The difficulty with this site is that it is greasy and charged at once. The target offers a mostly helical surface where leucines, methionines and a tryptophan lie among lysines and aspartates. A binder has to cover the oily parts without stranding polar groups against them, and it has to deal with charges of both signs a short distance apart. The target is the viral A-type inclusion protein from Mucilaginibacter (the sequence may be one domain of it), and the binder is a nanobody. Everything here, structures and outcomes alike, is computed from modelled interfaces; nothing was measured at the bench.

Target sequence: MKHLPILALIALLFFSCKDNTRDEKALLSDILKVHDKVMMKDEALMKNKSRVDSLLKLPAKDTTEKAALKSIGMKLTAADDTMGSWMNKFQTDMSGKSHDEVIKYYTDQKKQVMAVDSLVNTAISDADKYFSTHK

Starting nanobody: QVQLQESGGGLVQPGGSLRLSCAASGSTLSGRYVGWYRQVPGKERELVATILSETNSIFADSARGRFTISRGNAKNTVYLQMNNLKPEDTAVYYCWSSEGLLSRRPTWGQGTQVTVSS

Predicted complex (target, then binder):
């Protein structure tokens, strides 16, 4: 079995030639893709928020409708604030971090931006549903 | 503030190459993120490549190994070299720039059409 050490060495060389930052860049690309999807919804988010804010300035006919509008407005604001906070805190300079640290960070950030996307989708959907039944 | 102007698009056969240029005016690209997106009609604009630092760039899977991105020395210009072009690369290509990698209000160019067809 004199050939087994040579095959193992060749396999190690192939692993050593692989760019360890490829997985890091793939995760970052995934994060950017989700962020881009959220940005496509920014106009709808702001339009619904503006509409809620305008309606809240009007005299309310009853407290149930005013409470519903306020709840929808709070969800839209919370989604916008969460998106803004995540964007502001996201670290782009990974210098000085190990591969494992970068992978852990980007994996965690991917989860967070997916949660932002879900929060934005829910806020817009709730607003759209309300307005489709209260024209 | 910064304004972006793309050029270098056109019609090319499969397997061909194109070099897109993006000239910035009104401000410098120094200290800004810069990159390229593309959009097929009826689809969302998608990332092609972004320069992260002097030695680090990110590419979409479809572009990796075929495309390279660079800044022009002292020219306030960004280039996208596209090799081994495929029909699937047909799109409007947009230059993009921002102060942060994540931004609500990035600057976009007007776009340049790339058509890959025999």
């Amino acid at each position: 079995m004199k050939h087994l050490p040579i095959l193992a060495l060749i396999a190690l060389l192939f692993f050593s030639c692989k760019d360890n930052t490829r997985d890091e860049k793939a995760l970052l690309s995934d994060i950017l893709k989700v962020h881009d999807k959220v940005m496509m919804k920014d106009e709808a988010l702001m339009k619904n928020k503006s509409r809620v804010d305008s309606l809240l300035k009007l005299p309310a006919k009853d407290t149930t409708e005013k409470a519903a509008l306020k709840s929808i407005g709070m969800k839209l604001t919370a989604a916008d604030d969460t998106m803004g906070s995540w964007m502001n805190k996201f670290q782009t300079d990974m210098s000085g971090k190990s591969h494992d640290e970068v992978i852990k960070y980007y994996t965690d950030q991917k989860k967070q931006v997916m949660a932002v996307d879900s929060l934005v989708n829910t806020a817009i959907s709730d607003a759209d549903k309300y307005f489709s039944t209260h024209k | 503030q910064v304004q972006l102007q793309e050029s270098g698009g056109g019609l090319v056969q499969p397997g061909g190459s194109l070099r897109l240029s993006c000239a910035a005016s009104g401000s410098t690209l120094s200290g800004r993120y810069v990159g390229w997106y593309r959009q097929v009609p009826g689809k969302e604009r998608e990332l092609v490549a972004t320069i992260l630092s002097e030695t680090n760039s990110i590419f979409a899977d479809s572009a990796r190994g075929r495309f390279t991105i660079s800044r022009g020395n002292a020219k306030n210009t960004v280039y996208l070299q596209m090799n081994n072009l495929k029909p699937e690369d047909t799109a409007v290509y947009y230059c993009w720039s921002s102060e942060g990698l994540l931004s609500r209000r990035p600057t976009w160019g007007q776009g340049t059409q790339v058509t890959v067809s025999s």

Numbers simply count along each chain. In the starting model, the binder's CDR3 does much of the work. Its L101 lies against target L32 and T92, and its L102 sits among target H35, W86, M87 and F90. Its R104 forms salt bridges with target D42 and D80, hydrogen-bonds to the backbone of D80, and rests on M39 and M87. In CDR2, L52 touches target L28, I58 covers K25 and L28, N56 hydrogen-bonds to K25, and the backbone of S57 does the same. From the framework, Y37 hydrogen-bonds to target D36 and E44 lies against M40. This is the first working design.

Step 1 pairs two swaps, Y to A at position 33 (CDR1) and R to Y at position 104 (CDR3). Predicted affinity class for the pair: badly compromised, so the working design stays. Y33 had only a glancing contact with target T92, while R104 held D42 and D80. The model can't place the variant reliably, so its new contacts are unknown. A likely reason is that tyrosine has no positive charge to offer the two aspartates, though the pair doesn't separate the two effects.

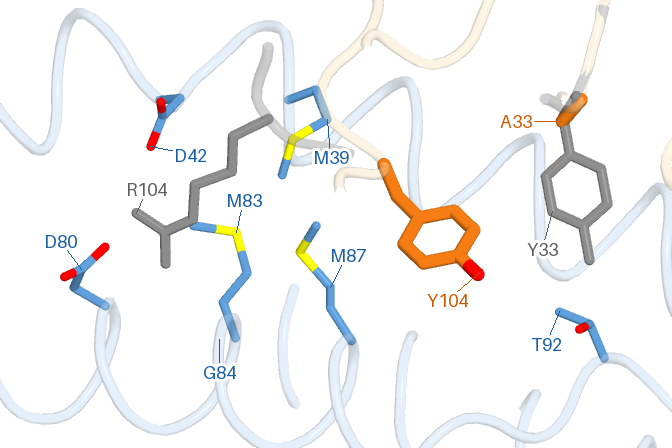
Y33A and R104Y laid onto the earlier design's pose, old side chains gray, new ones orange, and target residues including M39, D42, D80 and M87 blue. These views use one predicted model apiece and draw its polar contacts as dashes; some don't hold up in repeat predictions, and the text doesn't count them.

Step 2 is a single swap, L to M at position 52 in CDR2. The variant's affinity for the target is estimated to be lower than the working design's, which is kept. L52 lay against target L28; M52 keeps no lasting contact. E44 also loses M40, and I58 loses K25. Both side chains are greasy, so polarity isn't the issue; perhaps the more flexible methionine settles less well here.

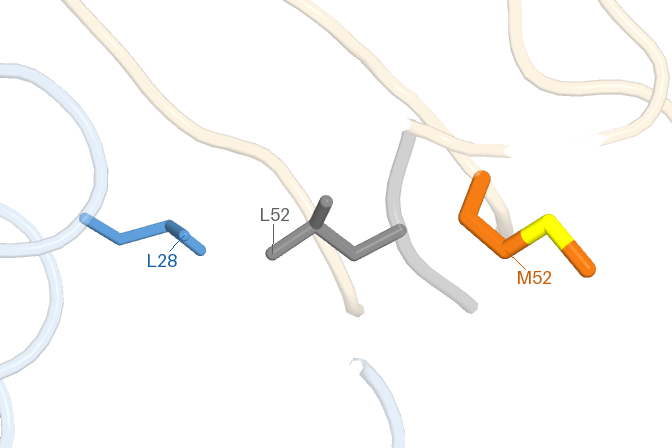
L52M in close-up, with target L28.

Step 3 swaps I to V at position 58, also in CDR2. Status: predicted affinity retained from the working design, which isn't replaced. I58 covered target K25 and L28; V58 covers K25 and S29. Valine is one carbon smaller but still greasy and branched, which probably explains why so little changes.

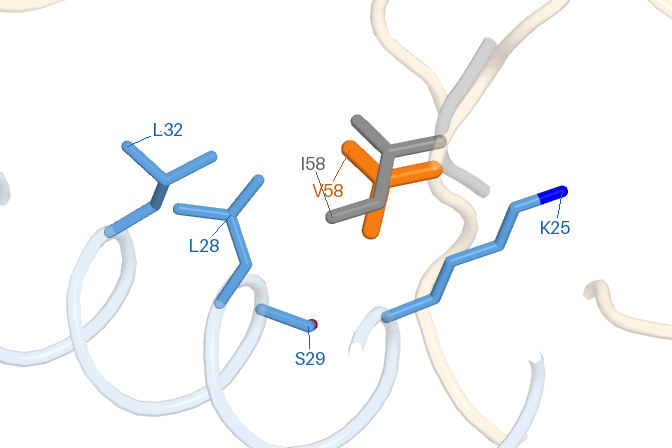
I58V in close-up, with target K25, L28, S29 and L32.

Step 4 combines L to V at position 52 with R to H at position 104. Predicted affinity class: heavily compromised, and the working design stands. The old side chains touched L28 (from L52) and the D42/D80 pair (from R104); no trustworthy placement emerges for the new ones. Histidine is mostly uncharged at neutral pH, so it is probably a weak stand-in for arginine beside two acids. How much the shorter valine adds can't be told.

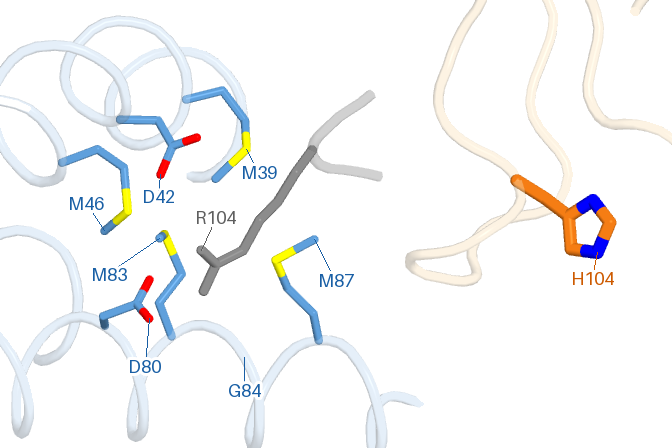
R104H laid onto the earlier design's pose, with target residues including M39, D42, D80 and M87.

Step 5 brings L to Y at position 52 together with S to P at position 103 in CDR3. This variant's affinity is estimated to be far lower than the working design's, so nothing carries forward. L52 had its contact with target L28, and S103 only brushed H35, M39 and M87. The variant's pose is too uncertain to read. Tyrosine is bulkier and more polar than leucine, and proline stiffens a backbone; either could be to blame.

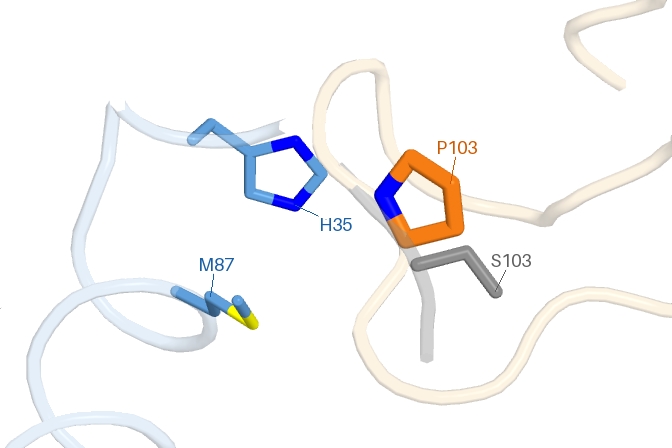
S103P in close-up, with target H35 and M87.

Step 6 makes two CDR3 swaps, L to H at position 102 and R to Y at position 104. Status: predicted affinity greatly diminished versus the working design, which remains. L102 sat among H35, W86, M87 and F90, and R104 bridged D42 and D80. The model gives no dependable view of the replacements. The pair puts a polar ring into a largely greasy pocket and removes a positive charge from two acids, and both changes plausibly hurt.

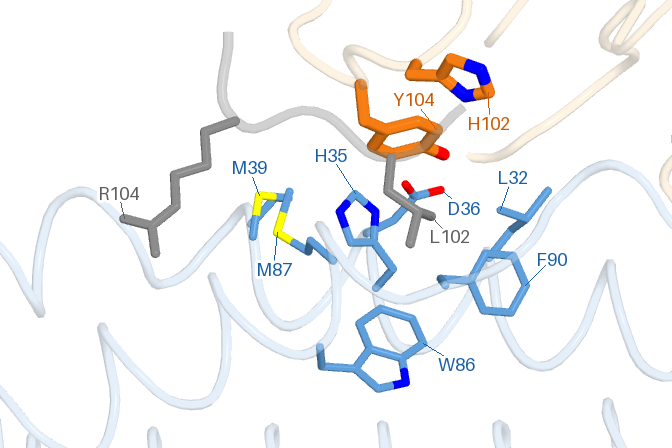
L102H and R104Y laid onto the earlier design's pose, with target residues including H35, M39, W86, M87 and F90.

Step 7 joins N to D at position 56 with I to V at position 58, both in CDR2. Predicted affinity class: improved, and the double variant becomes the working design. N56 had a hydrogen bond to target K25; D56 has a salt bridge to it. V58 touches L28 and S29, while the S57 backbone gives up its hydrogen bond to K25. Since I58V alone was predicted neutral in step 3, the new charge pairing is the likelier source of the gain, but N56D was never tried by itself.

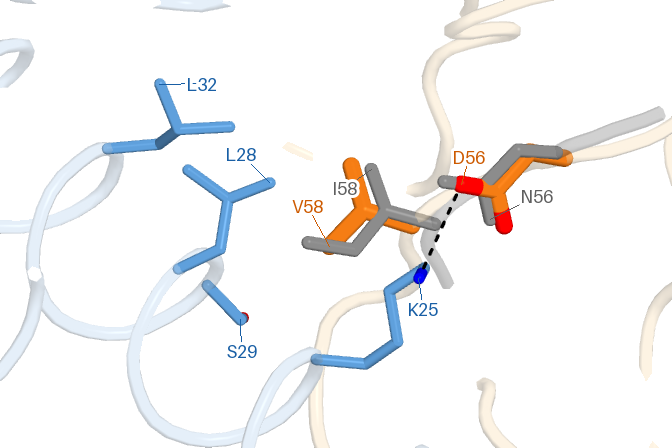
N56D and I58V in close-up, with target K25, L28, S29 and L32.

Step 8 swaps G to E at position 100 in CDR3. The variant's affinity is estimated to be higher than the working design's, so E100 is carried forward. Neither G100 nor E100 makes a lasting contact with the target. What changes is elsewhere: framework R45 now forms a salt bridge with target D36 and also rests on M40, while Y37 loses its hydrogen bond to D36. The new salt bridge may account for the gain, but the contacts don't show how E100 would bring it about.

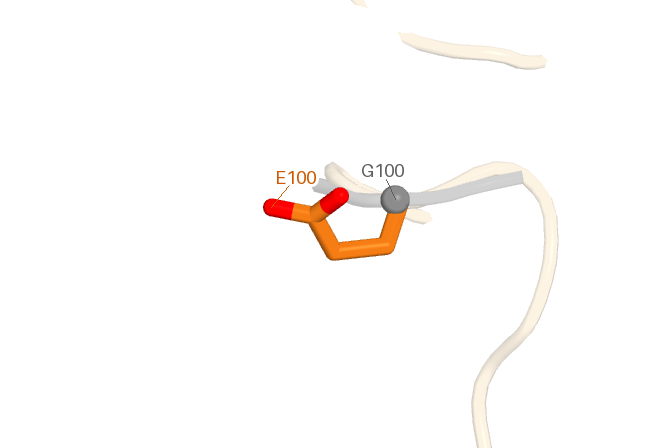
G100E in close-up, with no target residue near enough to be drawn.

Step 9 pairs S to D at position 57 (CDR2) with L to N at position 102 (CDR3). Status: predicted affinity sharply diminished versus the working design, which is unchanged. S57 had only a slight contact with target K25, whereas L102 was surrounded by H35, W86, M87 and F90. The variant's own contacts can't be read with any certainty. Asparagine's polar amide is a poor match for those greasy neighbors, which is a reasonable suspect, though D57 isn't cleared.

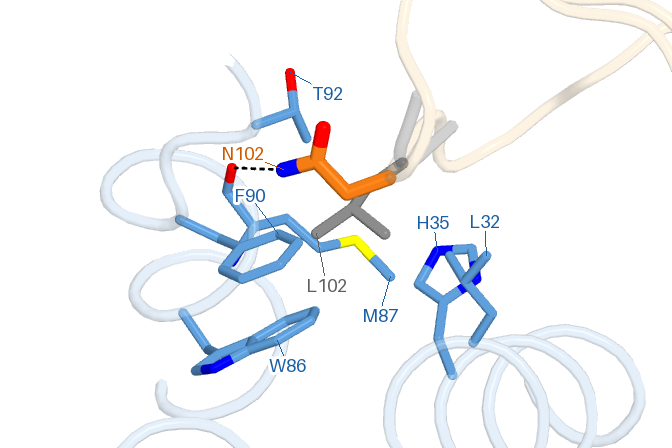
L102N in close-up, with target residues including H35, W86, M87 and F90.

Step 10 swaps D to Y at position 56. Predicted affinity class: severely compromised, so D56 stays in the working design. D56 had its salt bridge with target K25; Y56 still lies against K25 but has no negative charge to pair with it. R45 also loses its salt bridge and contact with D36. Losing both charge pairings probably explains much of the drop.

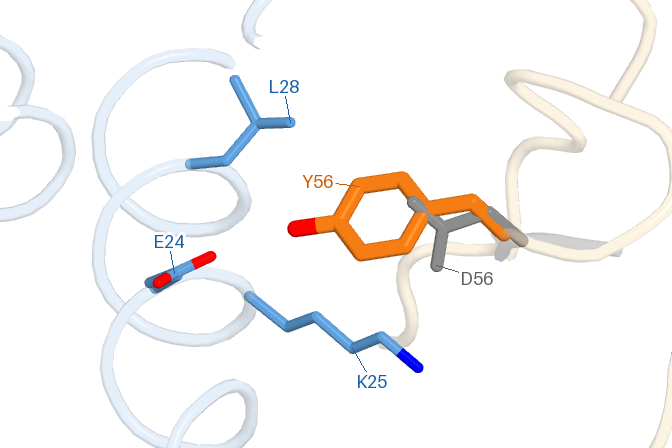
D56Y in close-up, with target E24, K25 and L28.

Step 11 combines V to S at position 58 with R to L at position 104. The double variant is estimated to bind far more weakly than the working design, which is retained. V58 covered K25 and L28, and R104 held D42 and D80; the model can't settle where the new side chains go. Leucine can sit beside methionines but can't answer the aspartates, and serine offers little greasy surface. The two losses can't be told apart.

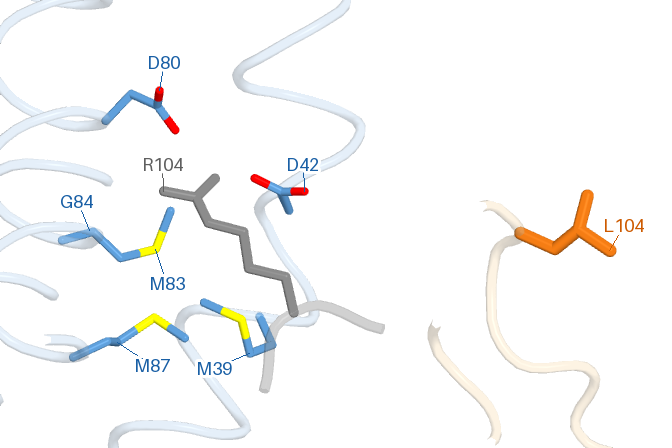
R104L laid onto the earlier design's pose, with target residues including M39, D42, D80 and M87.

Step 12 makes two swaps in CDR3, L to Y at position 101 and R to M at position 104. Status: predicted affinity much diminished versus the working design, which holds. L101 lay against target L32 and T92, and R104 made its usual salt bridges. The variant has no pose worth trusting. Methionine is long and greasy but uncharged, so the aspartates probably go unpaired again; Y101's share is unknown.

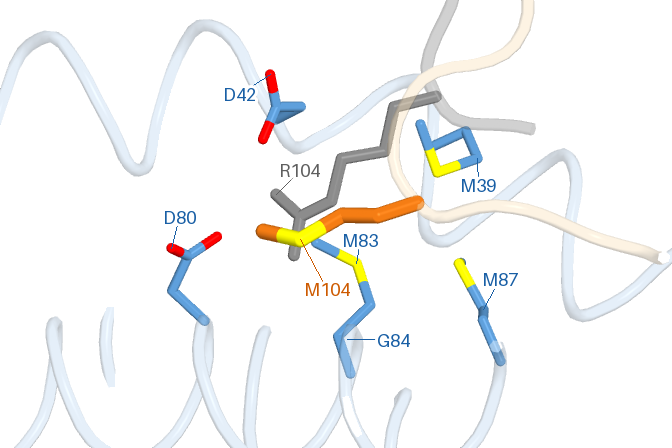
R104M in close-up, with target residues including M39, D42, D80 and M87.

Step 13 swaps R to Y at position 105, next door in CDR3. Predicted affinity class: essentially unaltered, and the working design keeps R105. The arginine had no lasting contact with the target, and the tyrosine manages only a faint one with D42. With so little at stake on either side, a flat result makes sense.

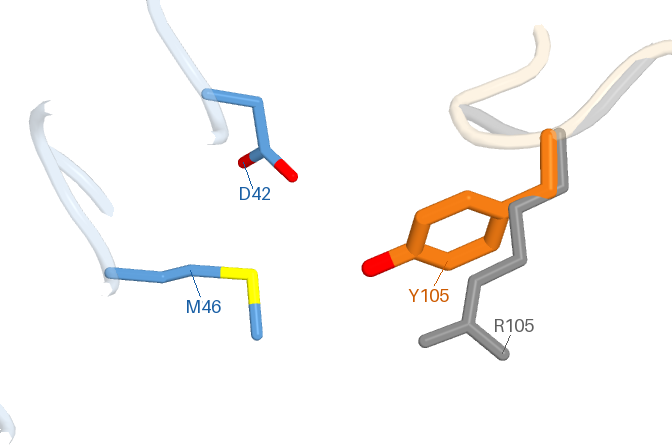
R105Y in close-up, with target D42 and M46.

Step 14 swaps E to D at position 54 in CDR2. The variant's affinity is estimated to be close to that of the working design, which isn't changed. Neither side chain has a steady contact with the target, and the charge is the same, so little difference is expected.

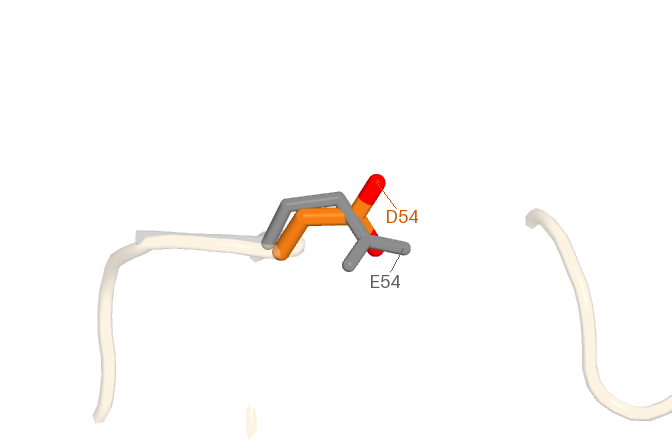
E54D in close-up, with no target residue near enough to be drawn.

Step 15 swaps T to D at position 55, also in CDR2. Status: predicted affinity retained from the working design, which again stands. This one does add a negative charge, but neither T55 nor D55 settles against the target, so the charge apparently finds no partner.

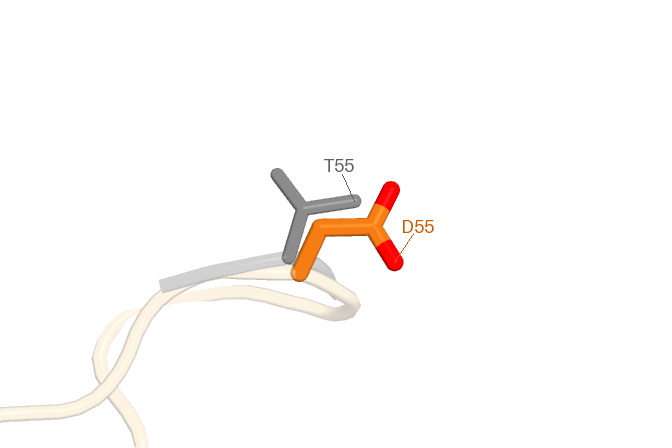
T55D in close-up, with no target residue near enough to be drawn.

Step 16 swaps V to W at position 58. Predicted affinity class: drastically compromised, and V58 stays. The valine covered target K25 and L28; the tryptophan can't be placed reliably. It is greasy too, so size is the likelier problem: a large double ring may not fit where isoleucine and valine do.

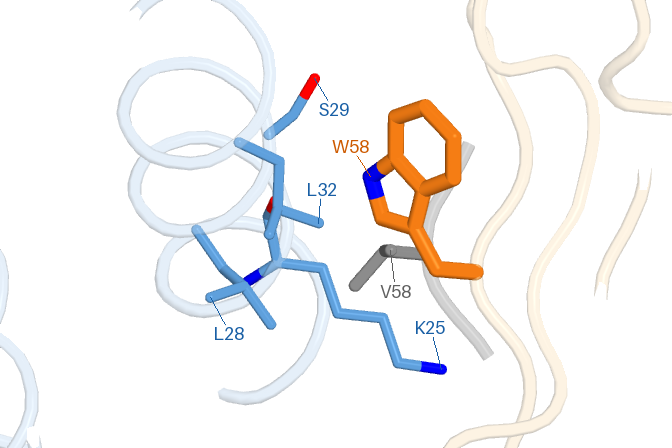
V58W in close-up, with target K25, L28, S29 and L32.

The overall best is therefore the design from step 8, carrying N56D, I58V and G100E. It is predicted to be far better than the start, with moderate confidence in its modelled interface.

Final design: QVQLQESGGGLVQPGGSLRLSCAASGSTLSGRYVGWYRQVPGKERELVATILSETDSVFADSARGRFTISRGNAKNTVYLQMNNLKPEDTAVYYCWSSEELLSRRPTWGQGTQVTVSS

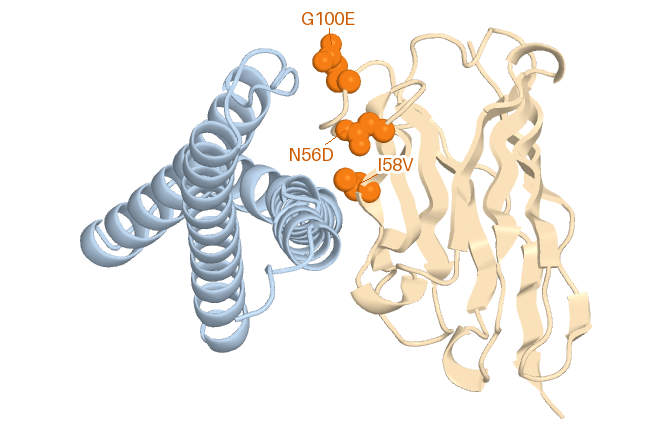
The whole final complex, target pale blue and binder pale orange, with the side chains that differ from the start as orange spheres.

So what do the predictions say this target wants? At position 104 they favor arginine, facing D42 and D80: tyrosine, histidine, leucine and methionine all came with large predicted losses, though always beside a second swap. At 102, keep a greasy side chain among H35, W86, M87 and F90; histidine and asparagine both fared badly, again in pairs. L101 is worth keeping against L32 and T92, on thinner evidence. At 52, leucine is favored over L28: methionine alone was worse, and valine and tyrosine failed in company. At 58, use a mid-sized greasy residue, either isoleucine or valine; avoid tryptophan, and be wary of serine.

Charge matters at the edges. An acid at 56 suits K25, and tyrosine there is a poor trade. R45 pairing with D36 looks helpful, and E100 goes along with it for reasons the contacts leave open. Positions 54, 55 and 105 tolerated the swaps tried, so they look like places to tune other properties rather than affinity. One loose end is binder R64, which sits near target R22 with the same charge and was never varied.